Antibody mutations against the molybdopterin synthase sulfur carrier subunit

Our target is the molybdopterin synthase sulfur carrier subunit: MSINVLFFARYSEAVGWDSLEVEGDFATVEDLRKTLAADPGFEVLNETSLMCARNQELCNLDEPLQAGDEVAFFPPVTGG

Our starting binder is an antibody Fv: VH: DVKLQESGGGLVQPGGSLKLSCAASGFAFSDYDYSWVRQTPEKRLEWVAYIRTRANIMYYPDTVKGRFTISRDNAKNTLYLQMNSLKEDTAMYYCARLVDDPYYGRIKYVWGAGTTVTVSS VL: DIQMTQSPSSLSASLGGKVTITCKASQDVYKRLAWYQHKPGKGPRLLIHYADILEPGIPSRFSGSGSGRDYSFSISNLEPEDIATYYCLQTFMNFTFGGGTKLEIK

Here is the predicted structure of the unmutated complex.
């Protein structure tokens, strides 16, 4: 399946990309996160404070994925 | 000697499709990231696709996202660019080899000589 | 997207002289900036990466400097082989090339 992945705020700066496309078999957002985090340059995705959204709706890492989904990873809002 | 050679360019009608190839020799093809970059008739250079050593992670700018697909065949030492729904895409297309250095970033580009794509009715 | 403003778009200089080309980024690119030379019929050639690190085999008359948003590239002791178009490239977030500078030697 193909998943579109977006990065926001300091996560996009850390990985050097604002978006990517990944092919693979991902049952959940956590499966996707682990696959990306295993590559050099994506270690920021291991932060315990990491937030995610599926198709523009906040979700947990156990959120099921479907082909063509959009997943965003981002840090918690600062300034509060 | 390290060499990249593009092929597959030509004349194509608007809305048409074309697949470019980039043959590599003189190095371990599977060890590197690759990119496609184009030079427009106005002499602007534009990045259009990037693929990591892991052939399943790809990056595209919005201008070509959904229309272009980069892929690699490590067994054939060949990089590809599938271009669909062609429109304002006339350019010289270059393939490039690079390394994503943890300290310096994405550097060490080695480039081919280019192949021309012309989108015209 | 990070915009790169390269100046000038063209220039003409004498043999043995010095030229300077600038690139300004729309935001900090943290020295993830490279300079390329492009001649017709060939692929671009990397000259400098990380703003100021000269590639192996590139003559020392080529130099780069800068940080933050403001970067400069210079060629001293100009030679006929330096006739080319020069581009900066930021690689901090995606890839953005400057508009290019065509160098002529009179």
């Amino acid at each position: 399946m193909s998943i579109n992945v977006l990065f926001f705020a300091r996560y996009s700066e850390a990985v050097g990309w604002d978006s990517l496309e990944v092919e693979g078999d991902f049952a959940t957002v956590e499966d996707l996160r682990k696959t990306l985090a295993a590559d050099p340059g994506f270690e920021v995705l291991n932060e315990t404070s990491l937030m995610c959204a599926r198709n523009q709706e906040l979700c947990n890492l156990d959120e099921p994925l479907q082909a063509g989904d959009e997943v965003a990873f981002f840090p918690p809002v600062t300034g509060g | 000697d390290v060499k990249l050679q593009e092929s597959g360019g030509g004349l194509v009608q608007p809305g048409g499709s074309l697949k470019l190839s980039c043959a590599a020799s003189g190095f371990a093809f599977s060890d590197y990231d690759y990119s496609w970059v184009r030079q427009t008739p106005e002499k602007r250079l534009e990045w259009v696709a990037y693929i990591r050593t892991r052939a399943n992670i790809m990056y595209y700018p919005d201008t070509v996202k959904g229309r272009f697909t980069i892929s690699r065949d490590n067994a054939k030492n060949t990089l590809y660019l599938q271009m669909n729904s062609l429109k304002e895409d006339t350019a010289m297309y270059y393939c490039a080899r690079l390394v994503d250095d943890p300290y310096y970033g994405r550097i060490k580009y080695v480039w081919g000589a280019g192949t021309t794509v012309t989108v015209s009715s | 997207d990070i915009q790169m403003t390269q100046s000038p778009s063209s220039l003409s200089a004498s043999l043995g002289g010095k030229v300077t080309i600038t690139c300004k980024a729309s935001q900090d690119v943290y020295k993830r900036l490279a300079w390329y030379q492009h001649k017709p019929g060939k692929g671009p050639r990397l000259l400098i990466h990380y703003a100021d690190i000269l590639e192996p085999g590139i003559p020392s008359r080529f130099s780069g400097s800068g940080s933050g948003r403001d970067y400069s590239f210079s060629i001293s002791n100009l030679e006929p082989e330096d006739i080319a178009t020069y581009y900066c490239l930021q690689t901090f977030m995606n890839f953005t090339f400057g508009g290019g500078t065509k160098l002529e030697i009179k």

Nothing here is measured in the laboratory; the structures and the effects on binding all come from computation. Numbering runs sequentially along each chain. Binder residues are marked heavy-chain or light-chain, and all others belong to the target.

Let's begin with the site. Target W17 sits in a loop, surrounded by side chains from both antibody chains. CDR-H2 pairs with the strand carrying E21 and E23, and reaches across to L36, D39 and F42. CDR-L3 covers helical S12 and E13 and the loop from G16 to D18. This design is our first lead.

Variant 1. We begin with heavy-chain N56F and Y59R, and the predicted affinity is severely compromised. In CDR-H2, the asparagine hydrogen-bonds to the backbone of target E23, while the tyrosine lies against W17 and L20. The variant has no reliable modelled pose, so we cannot trace new contacts or blame either mutation alone.

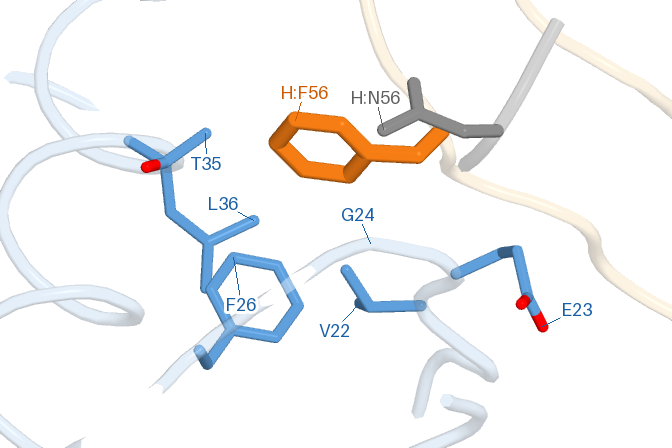
Heavy-chain N56F near target V22, E23 and T35, with the old side chain gray, the new one orange and target residues blue. Here and below, any dashes link polar atoms that lie close in one sampled model; some don't hold up in repeat predictions, and the text doesn't count them.

Variant 2. For heavy-chain R52L and M58N, the computed binding outlook is strongly negative. Leucine keeps the arginine's contact with target F42, but cannot make its salt bridge to D39 or its hydrogen bond to the P40 backbone. Asparagine preserves the backbone pairing with E21 but no longer rests against it. Leaving acidic D39 without this polar partner may be part of the cost.

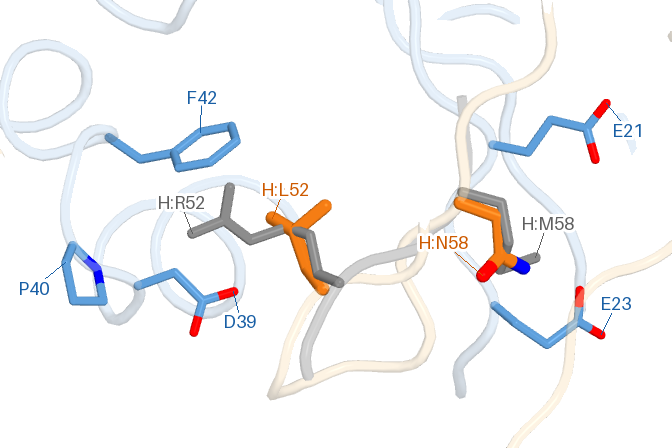
Heavy-chain R52L and M58N with target E21, D39, P40 and F42.

Variant 3. With heavy-chain N56I alone, the modelled interaction is reinforced, and this becomes the current lead. Isoleucine gives up one hydrogen bond to target E23 but keeps the backbone pairing, and heavy-chain Y59 gains a hydrogen bond to W17. Isoleucine favors extended backbones, which might help, though the contacts do not settle the reason.

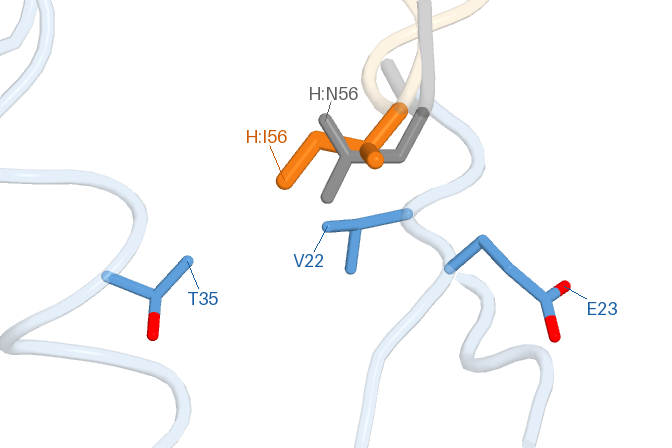
Heavy-chain N56I beside target V22, E23 and T35.

Variant 4. The predicted verdict on heavy-chain R52N and D100Y is improved binding, and both are carried forward. Asparagine gives up the arginine's salt bridge and its contacts with target P40 and F42, but hydrogen-bonds to D39. In CDR-H3, where aspartate had no stable contact, tyrosine now lies against P40 and G41. Heavy-chain I57 also reaches F42. Covering this loop while keeping a partner for D39 plausibly explains the pair's gain.

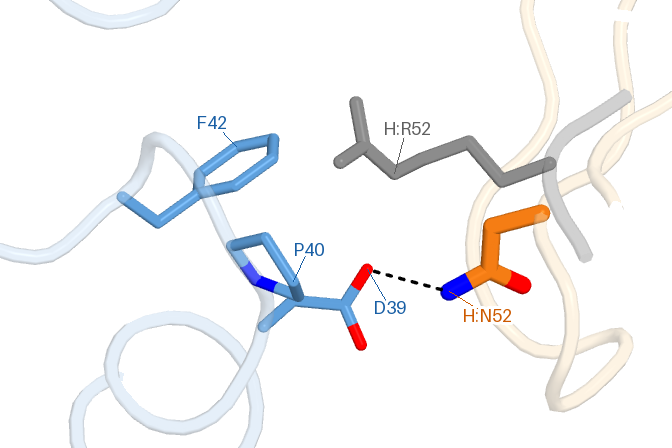
Heavy-chain R52N with target D39, P40 and F42.

Variant 5. Next comes heavy-chain I57F, and the expected affinity is compromised. The isoleucine sits among target L20, L36, D39 and F42, a mostly hydrophobic patch. Phenylalanine keeps all four and adds V22, so the contacts do not explain the decline. Touching more residues need not mean fitting better.

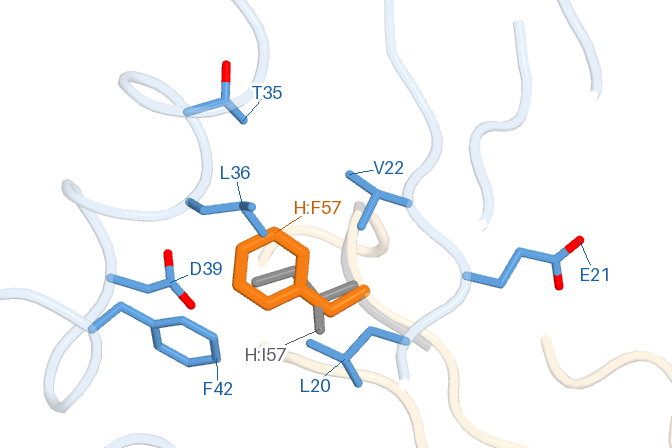
Heavy-chain I57F among target L20, V22, L36, D39 and F42.

Variant 6. For heavy-chain I57W, the computed outlook is roughly neutral, and the lead stands. Tryptophan still touches target L20, L36 and F42, reaches W17, and hydrogen-bonds to D39. Size alone, then, is unlikely to be phenylalanine's problem. Perhaps the indole's hydrogen bond offsets an awkward aromatic fit.

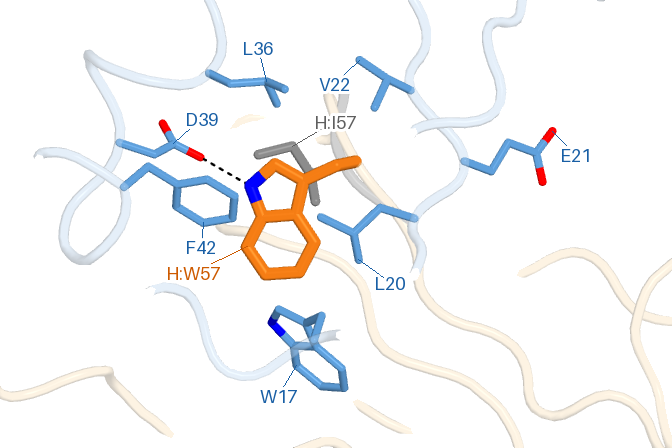
Heavy-chain I57W among target W17, L20, L36, D39 and F42.

Variant 7. With heavy-chain I57V and R106I, the modelled interaction is undermined. The shorter valine retains only target L20. In CDR-H3, the arginine lies against W17 and hydrogen-bonds to the V15 backbone, and isoleucine does neither. Both positions lose their reach, and either could account for the drop.

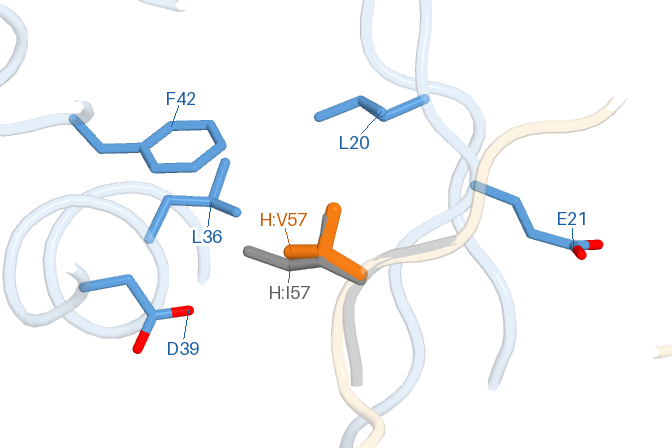
Heavy-chain I57V near target L20, L36 and F42.

Variant 8. Take heavy-chain M58V with light-chain F92W, and binding is predicted to worsen. Valine keeps the backbone pairing with target E21 and adds some contact with that residue. Tryptophan rests on E13, as phenylalanine does. Nothing in these contacts accounts for the outcome.

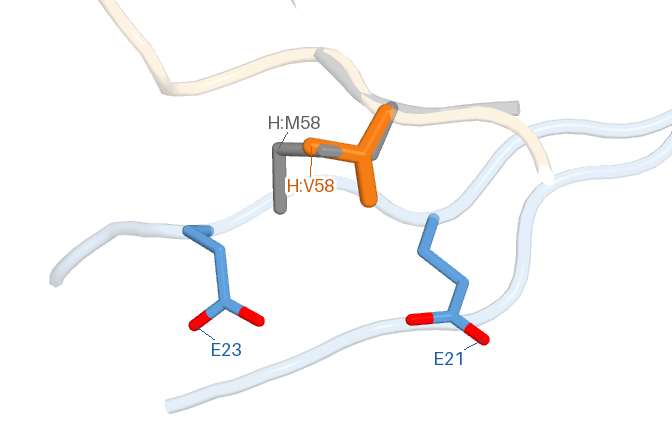
Heavy-chain M58V beside target E21 and E23.

Variant 9. For heavy-chain R106N and light-chain N94D, the predicted affinity is badly compromised. Again the arginine's contacts with target V15 and W17 disappear. In CDR-L3, aspartate keeps the bonds to the G16 and D18 backbones, but a hydrogen bond to the D18 side chain gives way to two negative charges close together. That repulsion probably compounds the loss of the arginine.

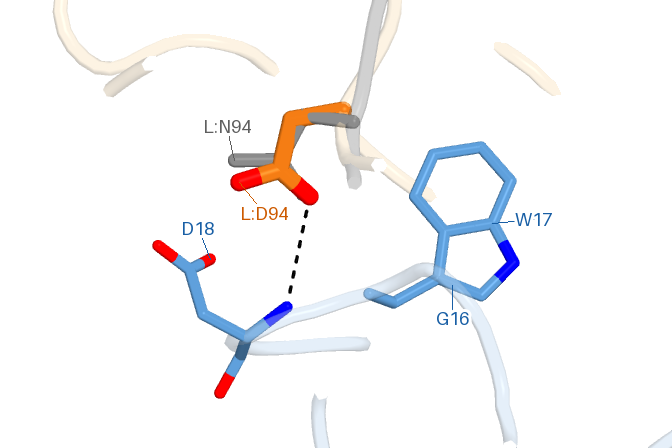
Light-chain N94D with target G16, W17 and D18.

Variant 10. For heavy-chain Y50L and I56L, the computed outlook is strongly negative. One leucine still touches target W17, and the other still pairs with the E23 backbone. The contacts leave this large drop unexplained, although a leucine may be a poor substitute for an aromatic ring against tryptophan.

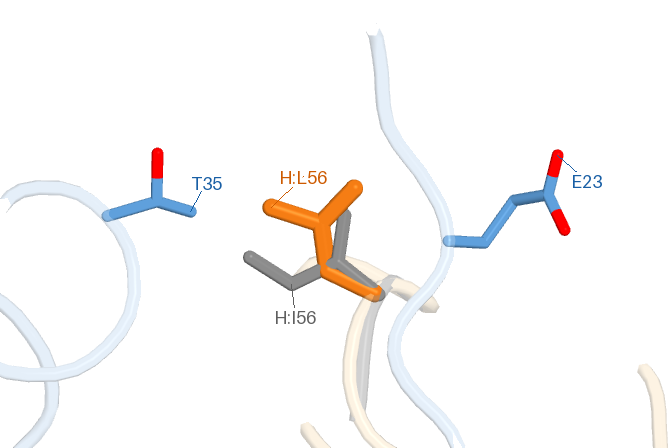
Heavy-chain I56L beside target E23 and T35.

Variant 11. With heavy-chain M58Y and Y100L, the modelled interaction is essentially undisturbed, and we keep the lead. The new tyrosine retains the backbone pairing and lays its ring along target E21 and E23, while leucine loses P40 and G41. A gain on the strand may be cancelling a loss on the loop.

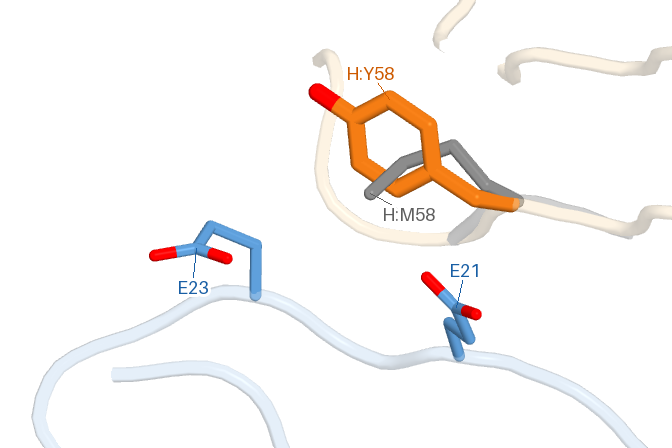
Heavy-chain M58Y beside target E21 and E23.

Variant 12. The predicted verdict on heavy-chain Y100S and light-chain M93Q is worsened binding. Serine makes no lasting contact with the target. The methionine spreads across S12, E13, W17 and D18, whereas glutamine offers only a hydrogen bond to S12. That polar contact seems a poor exchange for the surface the pair uncovers.

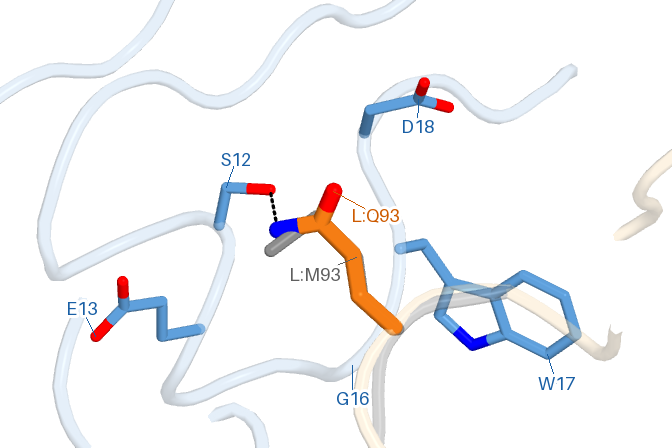
Light-chain M93Q near target S12, E13, W17 and D18.

Variant 13. For heavy-chain I56K, the expected affinity is about unaltered, so isoleucine stays. Lysine keeps the backbone pairing with target E23 but forms no salt bridge to it. Placing a positive charge near an acid does not guarantee that they meet.

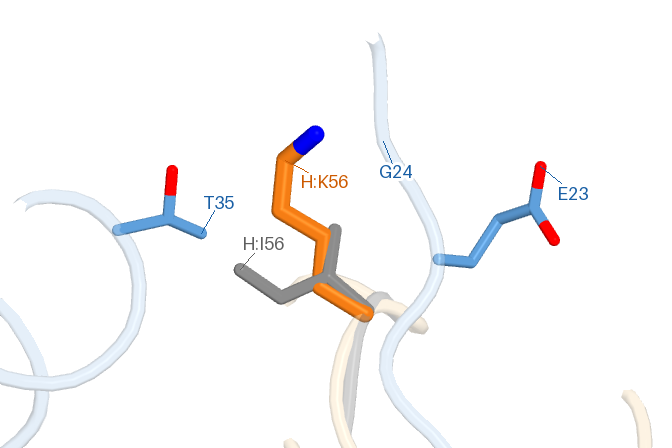
Heavy-chain I56K beside target E23, G24 and T35.

Variant 14. For heavy-chain Y100N and light-chain M93L, the computed outlook is close to neutral, and neither is kept. Asparagine loses target P40 and G41. Leucine holds S12, W17 and D18 and exchanges E13 for G16, while heavy-chain R106 moves its hydrogen bond from V15 to G16. Either the hydrophobic leucine compensates, or the tyrosine matters less than its contacts suggest.

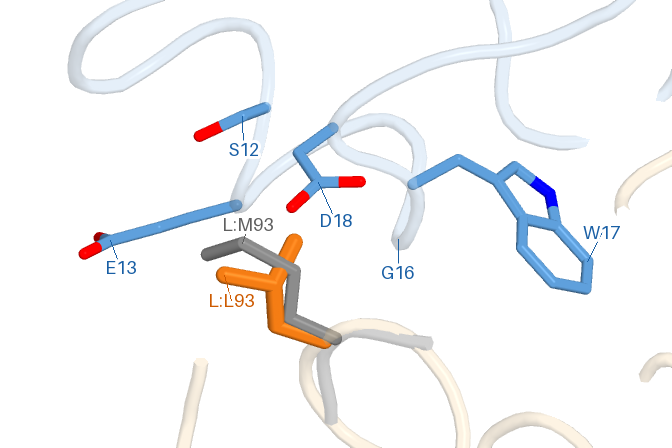
Light-chain M93L among target S12, G16, W17 and D18.

Variant 15. With heavy-chain M58F and light-chain M93I, the modelled interaction is reinforced, and both enter the current lead. Phenylalanine adds contact with target E21 and E23 to the backbone pairing, presumably using the glutamates' nonpolar stems. Isoleucine keeps all of methionine's partners, and light-chain F95 regains contact with W17. The new ring is a tempting explanation, but neither mutation is tested alone.

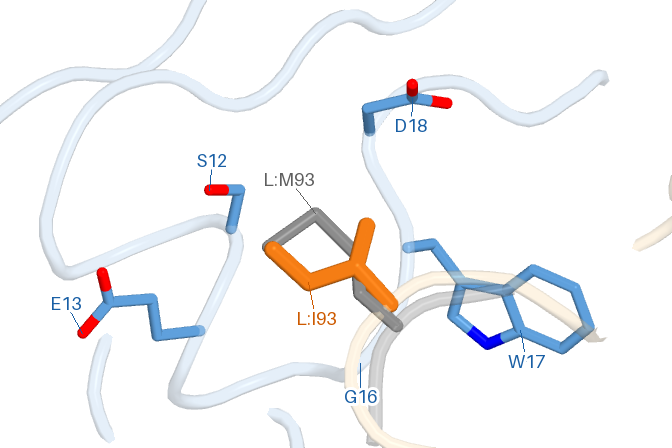
Light-chain M93I among target S12, E13, W17 and D18.

Variant 16. Take heavy-chain N52T and F58Y, and binding is predicted to worsen sharply. Threonine loses the hydrogen bond to target D39. Tyrosine loses E21 and E23, backbone pairing included, and only grazes L20. Since tyrosine sits well on this strand in variant 11, the threonine may be unsettling CDR-H2, though that is an inference.

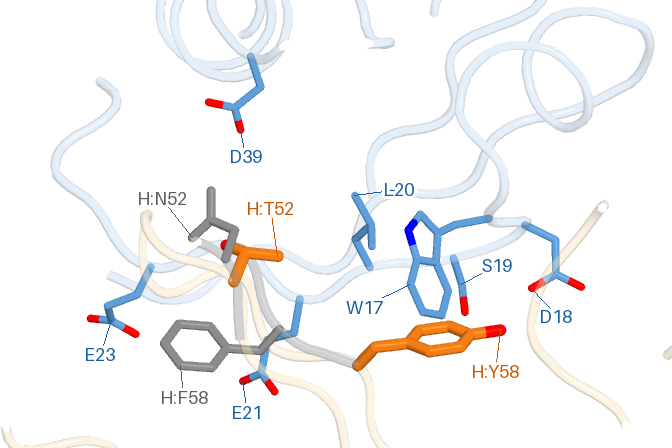
Heavy-chain F58Y and N52T with target L20, E21, E23 and D39.

Variant 17. For heavy-chain F58A and Y100M, the predicted affinity is severely compromised. Alanine keeps only the backbone pairing with target E21, and methionine fails to hold P40 and G41. Heavy-chain R106 also loses V15 and W17. Removing both rings appears to loosen the interface beyond the mutated positions.

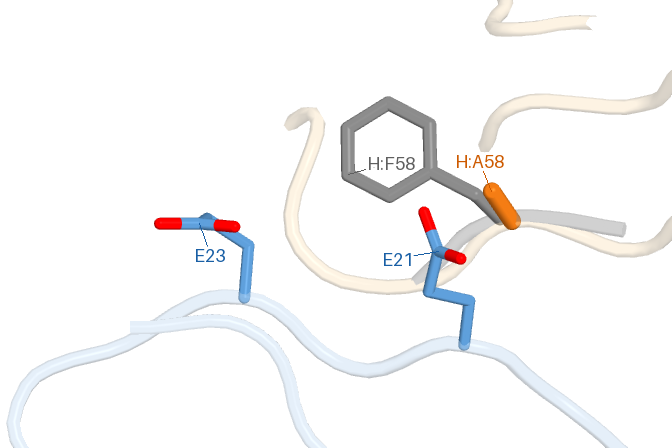
Heavy-chain F58A beside target E21 and E23.

The best design overall is therefore variant 15, carrying heavy-chain R52N, N56I, M58F and D100Y and light-chain M93I. Its modelled interface is well defined, and it is predicted to bind far better than the starting antibody.

Here is its sequence: VH: DVKLQESGGGLVQPGGSLKLSCAASGFAFSDYDYSWVRQTPEKRLEWVAYINTRAIIFYYPDTVKGRFTISRDNAKNTLYLQMNSLKEDTAMYYCARLVYDPYYGRIKYVWGAGTTVTVSS VL: DIQMTQSPSSLSASLGGKVTITCKASQDVYKRLAWYQHKPGKGPRLLIHYADILEPGIPSRFSGSGSGRDYSFSISNLEPEDIATYYCLQTFINFTFGGGTKLEIK

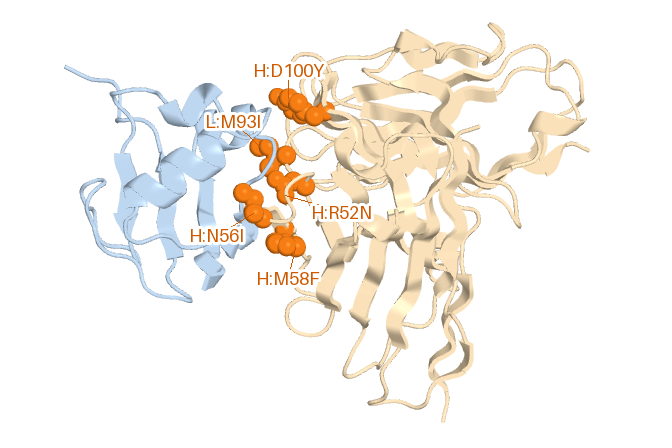
The final complex, with the target pale blue, the binder pale orange and side chains that differ from the start as orange spheres.

So what does this target want? Around W17, the predictions favor an enclosure of heavy-chain Y50, Y59 and R106 with light-chain F95 and a hydrophobic residue at light-chain 93. Along the E21 to E23 strand, they favor intact backbone pairing, with isoleucine or lysine at heavy-chain 56 and an aromatic ring at heavy-chain 58. The L20, L36 and F42 patch suits isoleucine at heavy-chain 57, with tryptophan tolerated. Target D39 takes polar partners, heavy-chain N52 and the untested R54, and tyrosine is the only residue tried at heavy-chain 100 that covers P40 and G41.

The predictions argue against phenylalanine at heavy-chain 57. More tentatively, because these mutations come in pairs, they argue against an acid at light-chain 94 facing D18, shortening heavy-chain R106, shrinking heavy-chain 57 or 58, and any residue at heavy-chain 52 that gives up the bond to D39.